Substitutions in a nanobody directed at a PTS IIA subunit

The target is the IIA subunit of a mannose/fructose/sorbose family phosphotransferase system (PTS) from Bacillaceae, or possibly one domain of it.

Target sequence: MLEFKNLKGVGIEMKAIVVTTHGTLCKGLLETAEMMVGHLENTFSLSLDGEGITKFSESMDKLITDLKNNYDEILILCDLKGGSPYNESMKHFLLNQDVVKVVAGVNLPMFVEVYIQLQSVSLDELHKLAIETGQQSISN

Starting nanobody, numbered sequentially along the chain: QVQLVESGGALVQPGGSLRLSCAASGFTSNFFAMRWYRQAPGKEREWVAGMGAIVGVTSYEDSVKGRFTISRDDARNTVYLQMNSLKPEDTAVYYCNVFFKRDYWGQGTQVTVSS

Predicted structure:
């Protein structure tokens, strides 16, 4: 949690969000979120397209590597558990379990809640919040 | 101008109840997280309860679970903390926090639980 007398330390608790999906679902989610909360900071997307999994994997590796230069922690939101975006993201989680967390089954409320609280809670709490919000937003 | 004004702090006996209020104004969006923190003398400020921005997911620090309830009245832009079964260790200044891209804090309201 943030401390009252200490403004967030630059780079210590700085988090990024990556939304990665089959096709352009991630782009549509981000465009819709911008309608709700305005310009998105600290947020990145990666689509798996027809150029194949090898190129996607290389792009993900480069993205995560570049983000570690500017961010302390990364939350990755994927469309489908077991899909290639998820599996490639899980590789990064397994290599750096304190730095990277992964959630599958992204929806708009999940992303927006995570975005709003991105720099205000620990990565573990943010990970739990993403899952709880995504699940609770599904209703009749 | 974002403003948060807490109220409702009082002196109560152990086992008593209080309801704290936090009136929020000056926000241009309804998409913000709402939280309560407290700070006892000589201690760091600690998180007590929170409510998410979108669907209102609530969460509580273990020592207050089952005794405290966070709630929100969107029509009045007011957040509440219902505190039941109060204990001397709940004595603290209670702060309202709103988070939307950054923290906003109120000035606090004193709760004292003592005979």
């Amino acid at each position: 949690m943030l401390e009252f007398k200490n403004l967030k330390g630059v780079g210590i608790e700085m988090k990024a969000i990556v939304v990665t999906t089959h096709g352009t679902l991630c782009k549509g989610l981000l465009e819709t979120a911008e309608m709700m909360v305005g310009h998105l900071e600290n947020t990145f997307s990666l689509s798996l397209d027809g150029e194949g999994i090898t190129k996607f994997s290389e792009s993900m590796d480069k993205l995560i590597t570049d983000l570690k230069n500017n961010y302390d922690e990364i939350l990755i939101l994927c469309d489908l558990k077991g899909g290639s975006p998820y599996n490639e993201s899980m590789k990064h989680f397994l290599l750096n379990q304190d730095v990277v967390k992964v959630v599958a089954g992204v929806n708009l409320p999940m992303f927006v809640e995570v975005y709003i609280q991105l720099q205000s809670v620990s990565l573990d709490e943010l990970h739990k919040l993403a899952i709880e919000t995504g699940q609770q937003s599904i209703s009749n | 101008q974002v403003q948060l004004v807490e109220s409702g702090g009082a002196l109560v006996q152990p086992g008593g109840s209080l309801r704290l209020s936090c009136a929020a104004s000056g926000f241009t969006s309804n998409f913000f997280a709402m939280r309560w923190y407290r700070q006892a003398p000589g201690k760091e400020r600690e998180w007590v309860a929170g409510m998410g921005a979108i669907v209102g997911v609530t969460s509580y620090e273990d020592s207050v679970k089952g005794r405290f309830t966070i709630s929100r009245d969107d029509a009045r832009n007011t957040v509440y903390l219902q505190m039941n079964s109060l204990k001397p260790e709940d004595t603290a200044v209670y702060y309202c926090n709103v988070f939307f891209k950054r923290d906003y804090w109120g000035q606090g309201t004193q709760v004292t639980v003592s005979s």

All structures and outcomes here are computed from models of the binding interface, and none is measured.

Step 1. The binder's Arg35, in CDR1, hydrogen-bonds to Gln117 and Ser120 of the target. Adding the substitution Arg35 to Pro should, by prediction, make binding much weaker, so the starting design remains the baseline. The variant finds no reliable position on the target. Proline cannot donate those hydrogen bonds, and its ring may also distort the strand that carries it.

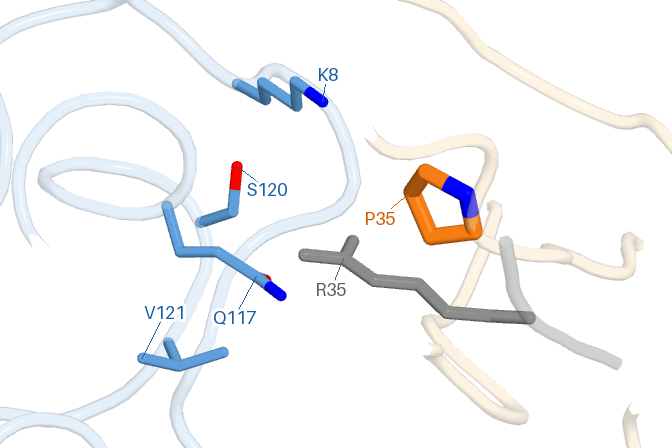
Arg35 to Pro near target Gln117 and Ser120, with the old side chain gray, the new one orange and target residues blue. Only one of the repeated predictions is pictured each time, with dashes for its possible hydrogen bonds; only those that persist from model to model count as bonds in the text.

Step 2. Three binder residues change together: Phe31 to Asn in CDR1, Gly52 to Lys in CDR2 and Lys101 to Ser in CDR3. Phe31 rests against target Met36, while Gly52 grazes target Glu113 and Gln117, and Lys101 grazes target Val37. In the models, the set appears to compromise binding severely and is discarded. No dependable complex emerges. Lost hydrophobic contact at 31 or crowding at 52 could be responsible, but the effects cannot be separated.

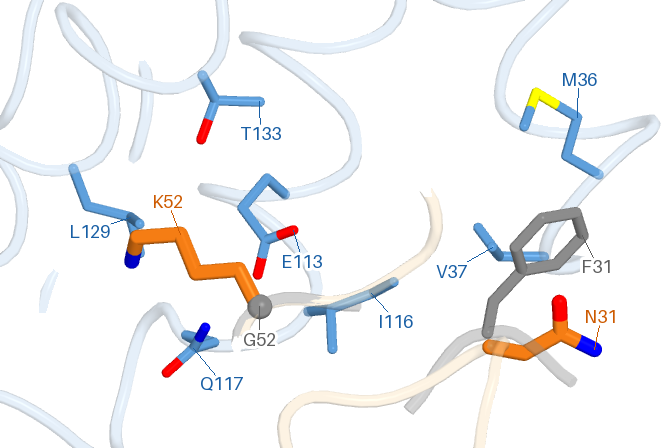
Phe31 to Asn and Gly52 to Lys, overlaid on the baseline pose near target Met36, Glu113 and Gln117.

Step 3. The binder's Val55, in CDR2, lies against target Thr133 and Ser137. In CDR3, Phe99 covers target Ile116, Gln117 and Ser120, and Lys101 brushes target Val37. Should Val55 to Leu, Phe99 to Leu and Lys101 to Gly be adopted, the target is expected to be held far more weakly. The baseline stands, and the variant's placement is uncertain. Both leucines preserve hydrophobicity, so altered shape or a loop loosened by glycine may be the difficulty.

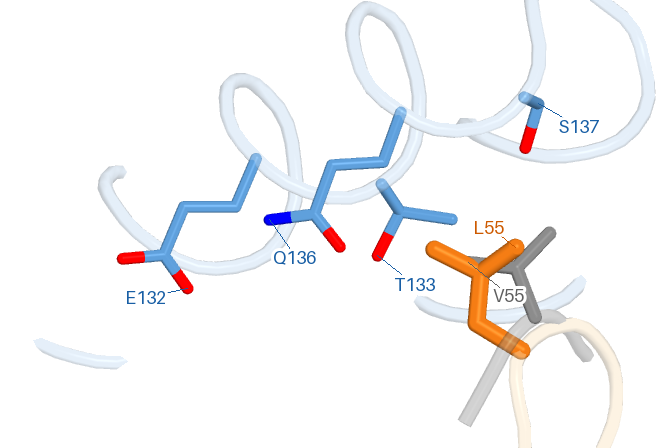
Val55 to Leu beside target Thr133 and Ser137.

Step 4. This step combines Ala33 to Leu, Val57 to Thr and Phe100 to Tyr in the binder. Ala33, in CDR1, touches target Gln117; Val57, in CDR2, meets target Leu129, Glu132, Thr133 and Gln136; Phe100, in CDR3, has no persistent partner. Adding all three should make predicted binding much weaker, and none is kept. The model cannot place the variant with confidence. Leucine may be too long for position 33, or threonine too polar for 57, but neither is tested alone.

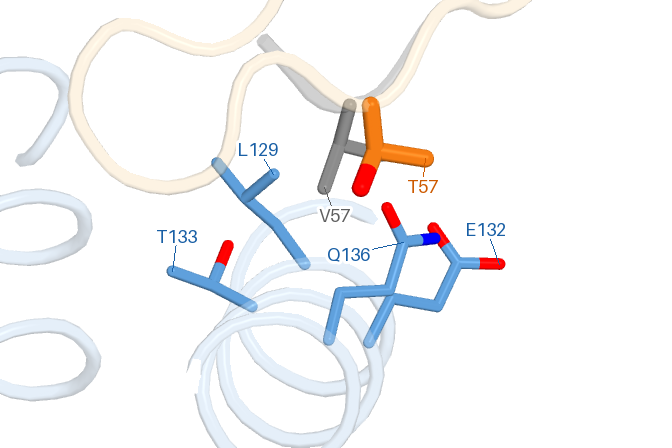
Val57 to Thr, overlaid on the baseline pose among target Leu129, Glu132, Thr133 and Gln136.

Step 5. The binder's Phe100, which makes no steady contact with the target, is now changed alone. According to the calculation, Phe100 to Val appears to compromise binding greatly, leaving the baseline in place. No trustworthy binding arrangement is found. The baseline's contacts do not explain this result, although the ring might help to shape CDR3.

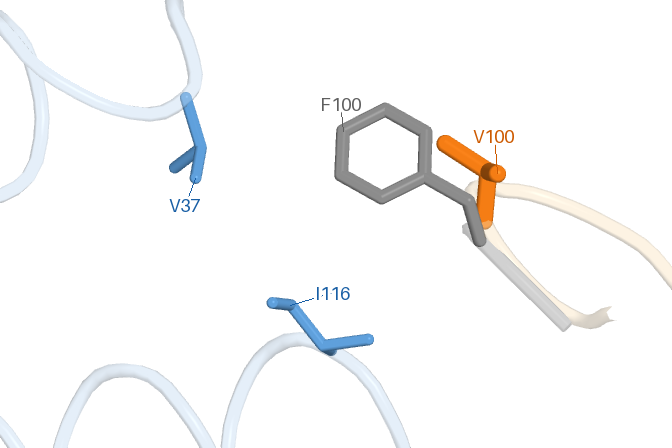
Phe100 to Val, overlaid on the baseline pose near target Val37 and Ile116.

Step 6. The binder's Val57 sits against the target helix bearing Leu129, Glu132, Thr133 and Gln136. Should Val57 to Glu be adopted, the target is predicted to be held more weakly, so valine stays. The variant's orientation is unresolved. A carboxylate here would probably be repelled by target Glu132 and would be a poor neighbor for target Leu129.

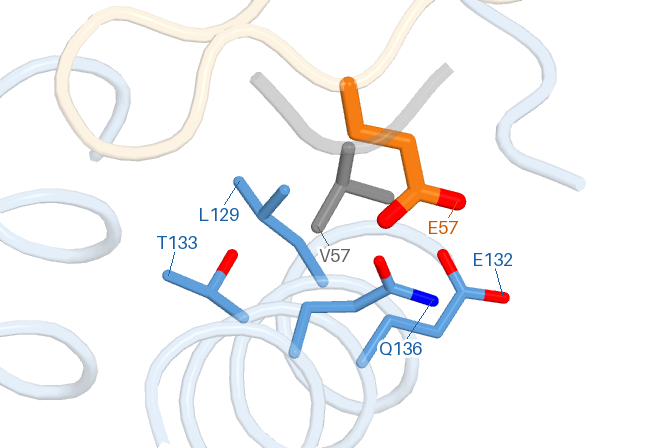
Val57 to Glu near target Leu129, Glu132, Thr133 and Gln136.

Step 7. The binder receives Phe31 to Gln, Gly52 to Arg and Phe99 to Arg. The two rings contact target Met36 and the target's Ile116, Gln117 and Ser120, respectively, and the glycine lies just within reach of target Glu113 and Gln117. Adding this set should make modelled binding far weaker, and it is dropped. No convincing complex forms. Arg52 might seem a natural partner for target Glu113, but any attraction could be outweighed by its bulk or by the loss of two hydrophobic side chains.

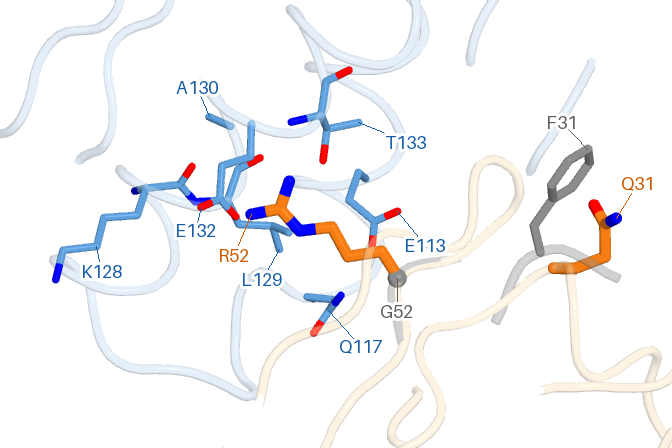
Phe31 to Gln and Gly52 to Arg, overlaid on the baseline pose, with target Glu113, Gln117, Leu129 and Thr133.

Step 8. The binder's Gly52, in light contact with target Glu113 and Gln117, is the only residue changed. In the prediction, Gly52 to Tyr appears to compromise binding heavily, and glycine is retained. The variant has no well-defined placement. Lysine, arginine and tyrosine here have all accompanied large losses, suggesting that there is little room or that CDR2 needs glycine's backbone freedom.

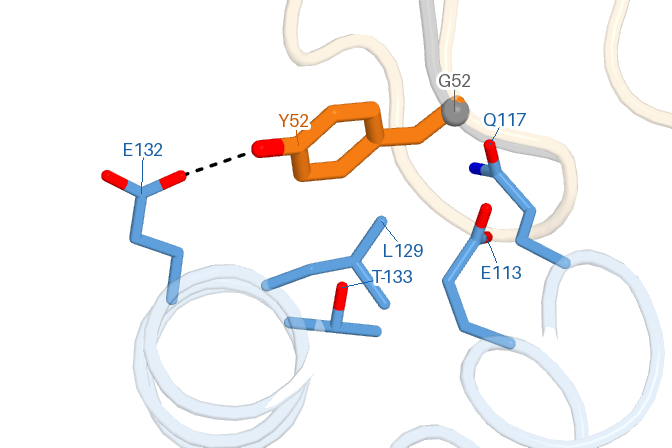
Gly52 to Tyr near target Glu113, Gln117, Leu129 and Thr133.

Step 9. The binder's Ile54, in CDR2, nestles against target Pro109, Val112 and Glu113, and its backbone hydrogen-bonds to that glutamate. Should Ile54 to Trp be adopted, the target is expected to be held much more weakly. The baseline is unchanged, and the model settles on no clear complex. Tryptophan is hydrophobic, but its broad, rigid rings probably fit poorly where a branched aliphatic side chain sits.

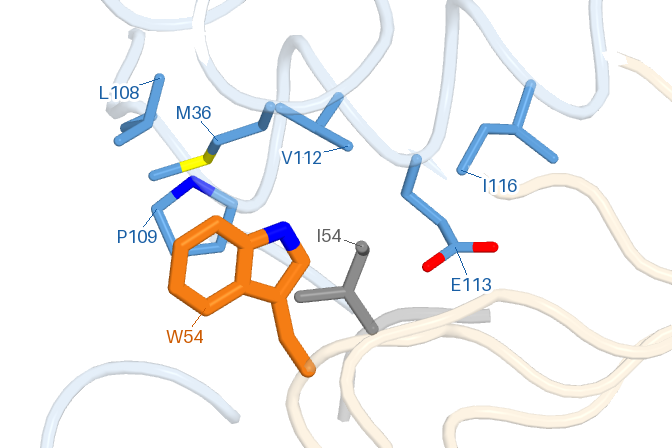
Ile54 to Trp beside target Pro109, Val112 and Glu113.

Step 10. The same binder residue, with its contacts to target Pro109, Val112 and Glu113, now takes a smaller ring. Adding Ile54 to His should make computed binding far weaker, so isoleucine stays. The placement is again unreliable. Histidine is flat and polar, and together with tryptophan it suggests that this patch selects for shape as well as hydrophobicity.

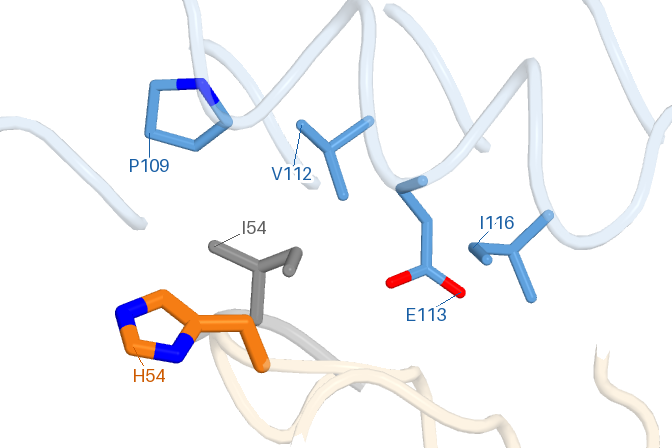
Ile54 to His beside target Pro109, Val112, Glu113 and Ile116.

Step 11. The binder's Asp103, in CDR3, has no lasting contact with the target. In the models, Asp103 to Ser appears to be roughly neutral for binding, and it is not carried forward. The serine just reaches target Leu7, and the binder's framework Trp47 gains contact with target Phe4. Position 103 seems peripheral in this baseline, which would explain why losing its charge matters little.

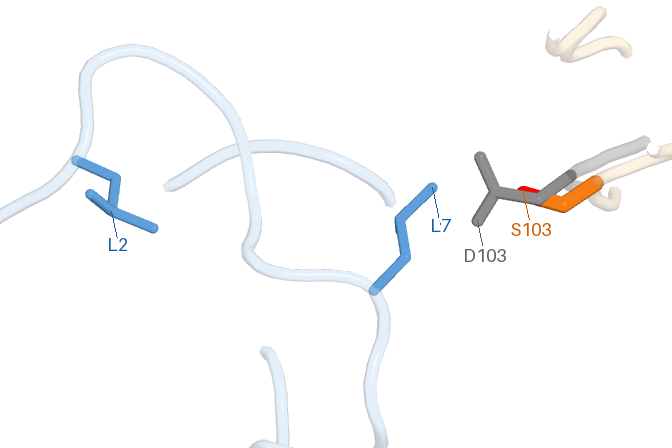
Asp103 to Ser near target Leu2 and Leu7.

Step 12. The binder's substitutions are Ala53 to Glu, Phe99 to Met and Lys101 to Leu. Ala53, in CDR2, touches target Ile116 and hydrogen-bonds through its backbone to target Glu113. Phe99 lies over target Ile116, Gln117 and Ser120, and Lys101 skims target Val37. Should these be adopted, the target is predicted to be held far more weakly, so they are set aside. No credible arrangement results. Repulsion between the new glutamate and target Glu113 is plausible, though the CDR3 changes may contribute.

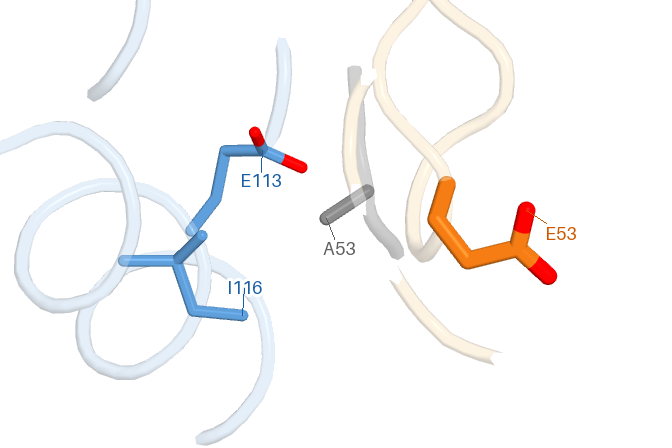
Ala53 to Glu, overlaid on the baseline pose beside target Glu113 and Ile116.

Step 13. The binder's Ala33 presents its methyl group to target Gln117. Adding Ala33 to Val should make predicted binding tighter, and this variant becomes the baseline. Valine keeps the same partner, while the binder loses the hydrogen bond from Arg35 to target Gln117 and the contact of Ala53 with target Ile116. These changes do not readily explain the gain. Valine may fill a small gap that the longer leucine of step 4 would overfill.

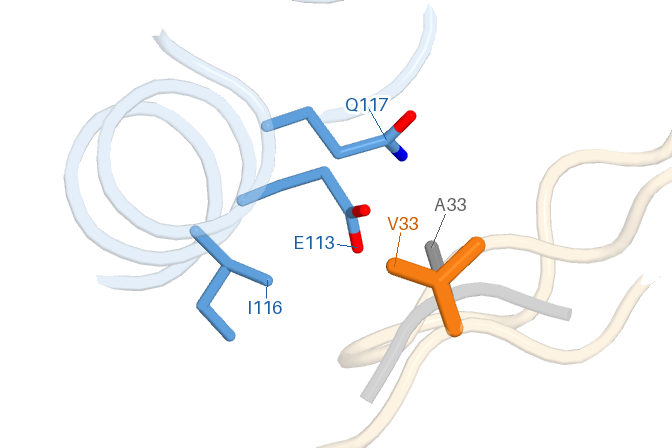
Ala33 to Val near target Glu113, Ile116 and Gln117.

Step 14. This step makes Arg35 to Leu, Ile54 to Arg and Ser59 to Leu in the binder. Arg35 now only brushes target Phe4, Gln117 and Ser120. Ile54 still meets target Pro109, Val112 and Glu113, and Ser59, in CDR2, has no steady partner. By calculation, the combination appears to compromise binding severely and is rejected. The complex cannot be modelled with confidence. A charge on the patch held by Ile54 is a likely cause, consistent with steps 9 and 10, but it is not isolated.

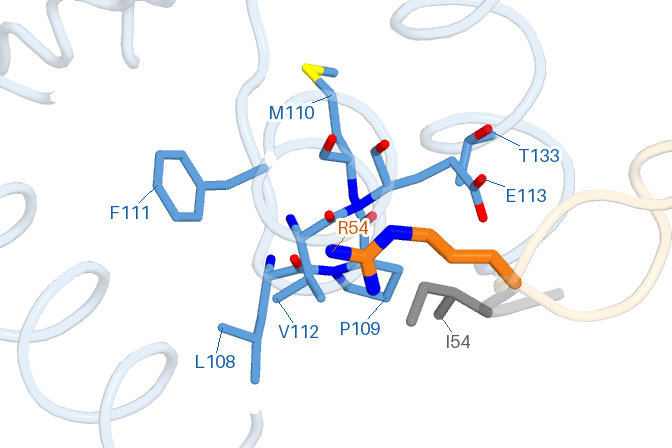
Ile54 to Arg, overlaid on the baseline pose near target Pro109, Val112 and Glu113.

Step 15. The binder takes Asn30 to Gly, Val33 to Ala and Phe100 to Val. Asn30, in CDR1, has no regular contact, Val33 touches target Gln117, and Phe100 in this baseline rests on target Val37 and Ile116. Should all three be adopted, the target is expected to be held more weakly, so the baseline is kept. Neither Gly30 nor Val100 makes steady contact, and the binder's Phe31 loses target Val37. Ala33 still touches Gln117, while binder Arg35, Ala53 and Phe99 regain target Gln117, Ile116 and Ser120, respectively. Reversing step 13 and uncovering Val37 probably outweigh those recoveries.

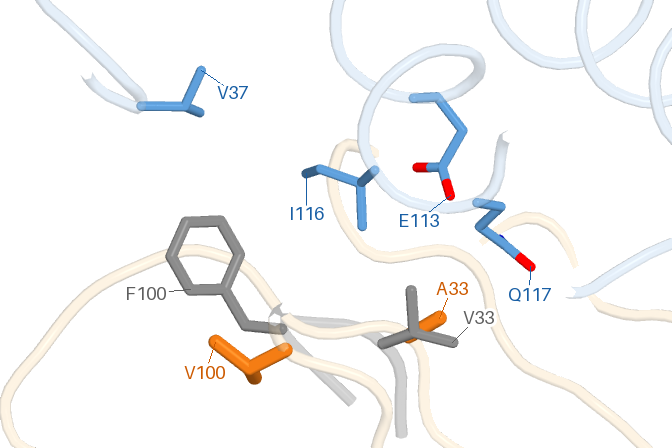
Val33 to Ala and Phe100 to Val, with target Val37, Ile116 and Gln117.

Step 16. The binder's substitutions are Ser59 to Tyr, Phe99 to Val and Lys101 to Arg. Ser59 has no steady partner, Phe99 touches target Ile116, and Lys101 hydrogen-bonds to the backbone of target Val37. Adding this set should make modelled binding tighter, and it becomes the baseline. Tyr59 lies against target Leu2, Phe4, Leu129 and Glu132, and Val99 against target Gln117 and Ser120. Arg101 forms a salt bridge with target Glu41, hydrogen-bonds to the His39 backbone, and both rests on and hydrogen-bonds to Tyr115; its own backbone bonds to that of target Ile116. Binder Arg35 and Asp103 gain hydrogen bonds to target Gln117 and Ser120, respectively. In CDR2, Val57 gains target Gln136, but Val55 and Val57 leave target Thr133, and Ile54 loses its packing with target Glu113. The tyrosine's broad ring and the arginine's many hydrogen-bond donors plausibly account for the gain, though no substitution can be credited alone.

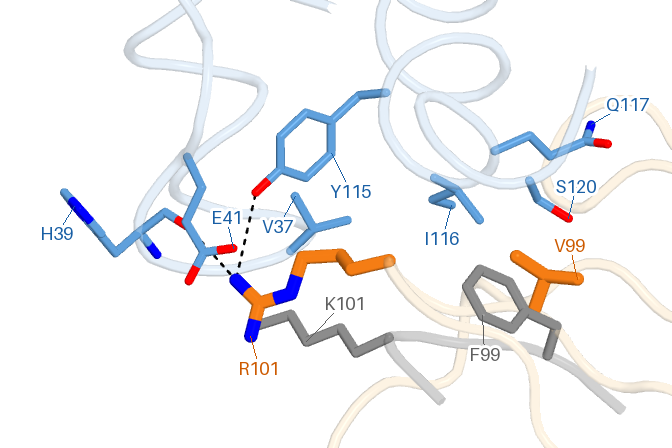
Lys101 to Arg and Phe99 to Val, with target His39, Glu41, Tyr115, Ile116, Gln117 and Ser120.

Step 17. The binder's Val57 now contacts only target Gln136. In the prediction, Val57 to Ile appears to boost binding, and it is kept. Isoleucine touches both Glu132 and Gln136 of the target, and the binder's Ile54 again rests against target Glu113. The extra carbon probably reaches the aliphatic parts of the target's side chains without introducing the charge of step 6 or the hydroxyl of step 4.

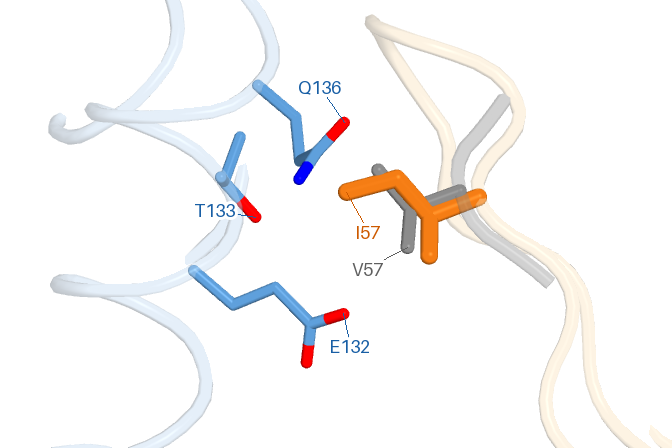
Val57 to Ile beside target Glu132, Thr133 and Gln136.

The best design overall carries Ala33 to Val, Val57 to Ile, Ser59 to Tyr, Phe99 to Val and Lys101 to Arg. It is predicted to bind far better than the starting nanobody, with a confidently modelled interface.

Final sequence: QVQLVESGGALVQPGGSLRLSCAASGFTSNFFVMRWYRQAPGKEREWVAGMGAIVGITYYEDSVKGRFTISRDDARNTVYLQMNSLKPEDTAVYYCNVVFRRDYWGQGTQVTVSS

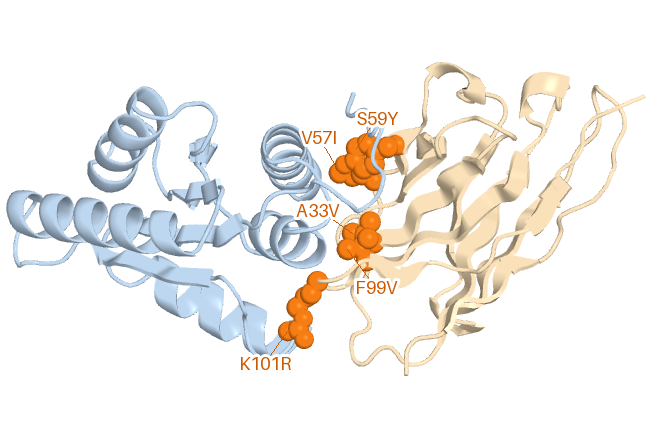
The final complex, with the target pale blue, the binder pale orange and side chains that differ from the start shown as orange spheres.

The predictions favor compact aliphatic side chains against this target's helices. In the binder, these are Ile54 on target Pro109, Val112 and Glu113, Val33 on Gln117, Ile57 on Glu132 and Gln136, and Val55 on Gln136 and Ser137. Val99, against target Gln117 and Ser120, fits the pattern, although it was tested only with other changes. Aromatic rings cover the hydrophobic patches: binder Phe31 and Phe100 share target Met36, Val37 and Ile116, while Tyr59 and Trp47 gather around target Phe4.

The favored polar contacts run from binder Arg35 to target Gln117 and Ser120, from Asp103 to Ser120, and from the backbone of Ala53 and Ile54 to Glu113. Binder Arg101 engages target Tyr115 and the backbone at His39 and Ile116. Its salt bridge to target Glu41 is absent from the final model and is therefore less certain.

On the binder, the predictions argue against proline at 35, bulk in place of Gly52, rings or charge at 54, and valine in place of Phe100. They also disfavor glutamate at 57, and possibly at 53, where it would face the target's own glutamates. Where a side chain already touches the target, the individual gains come from a small increase in size that preserves its hydrophobic character.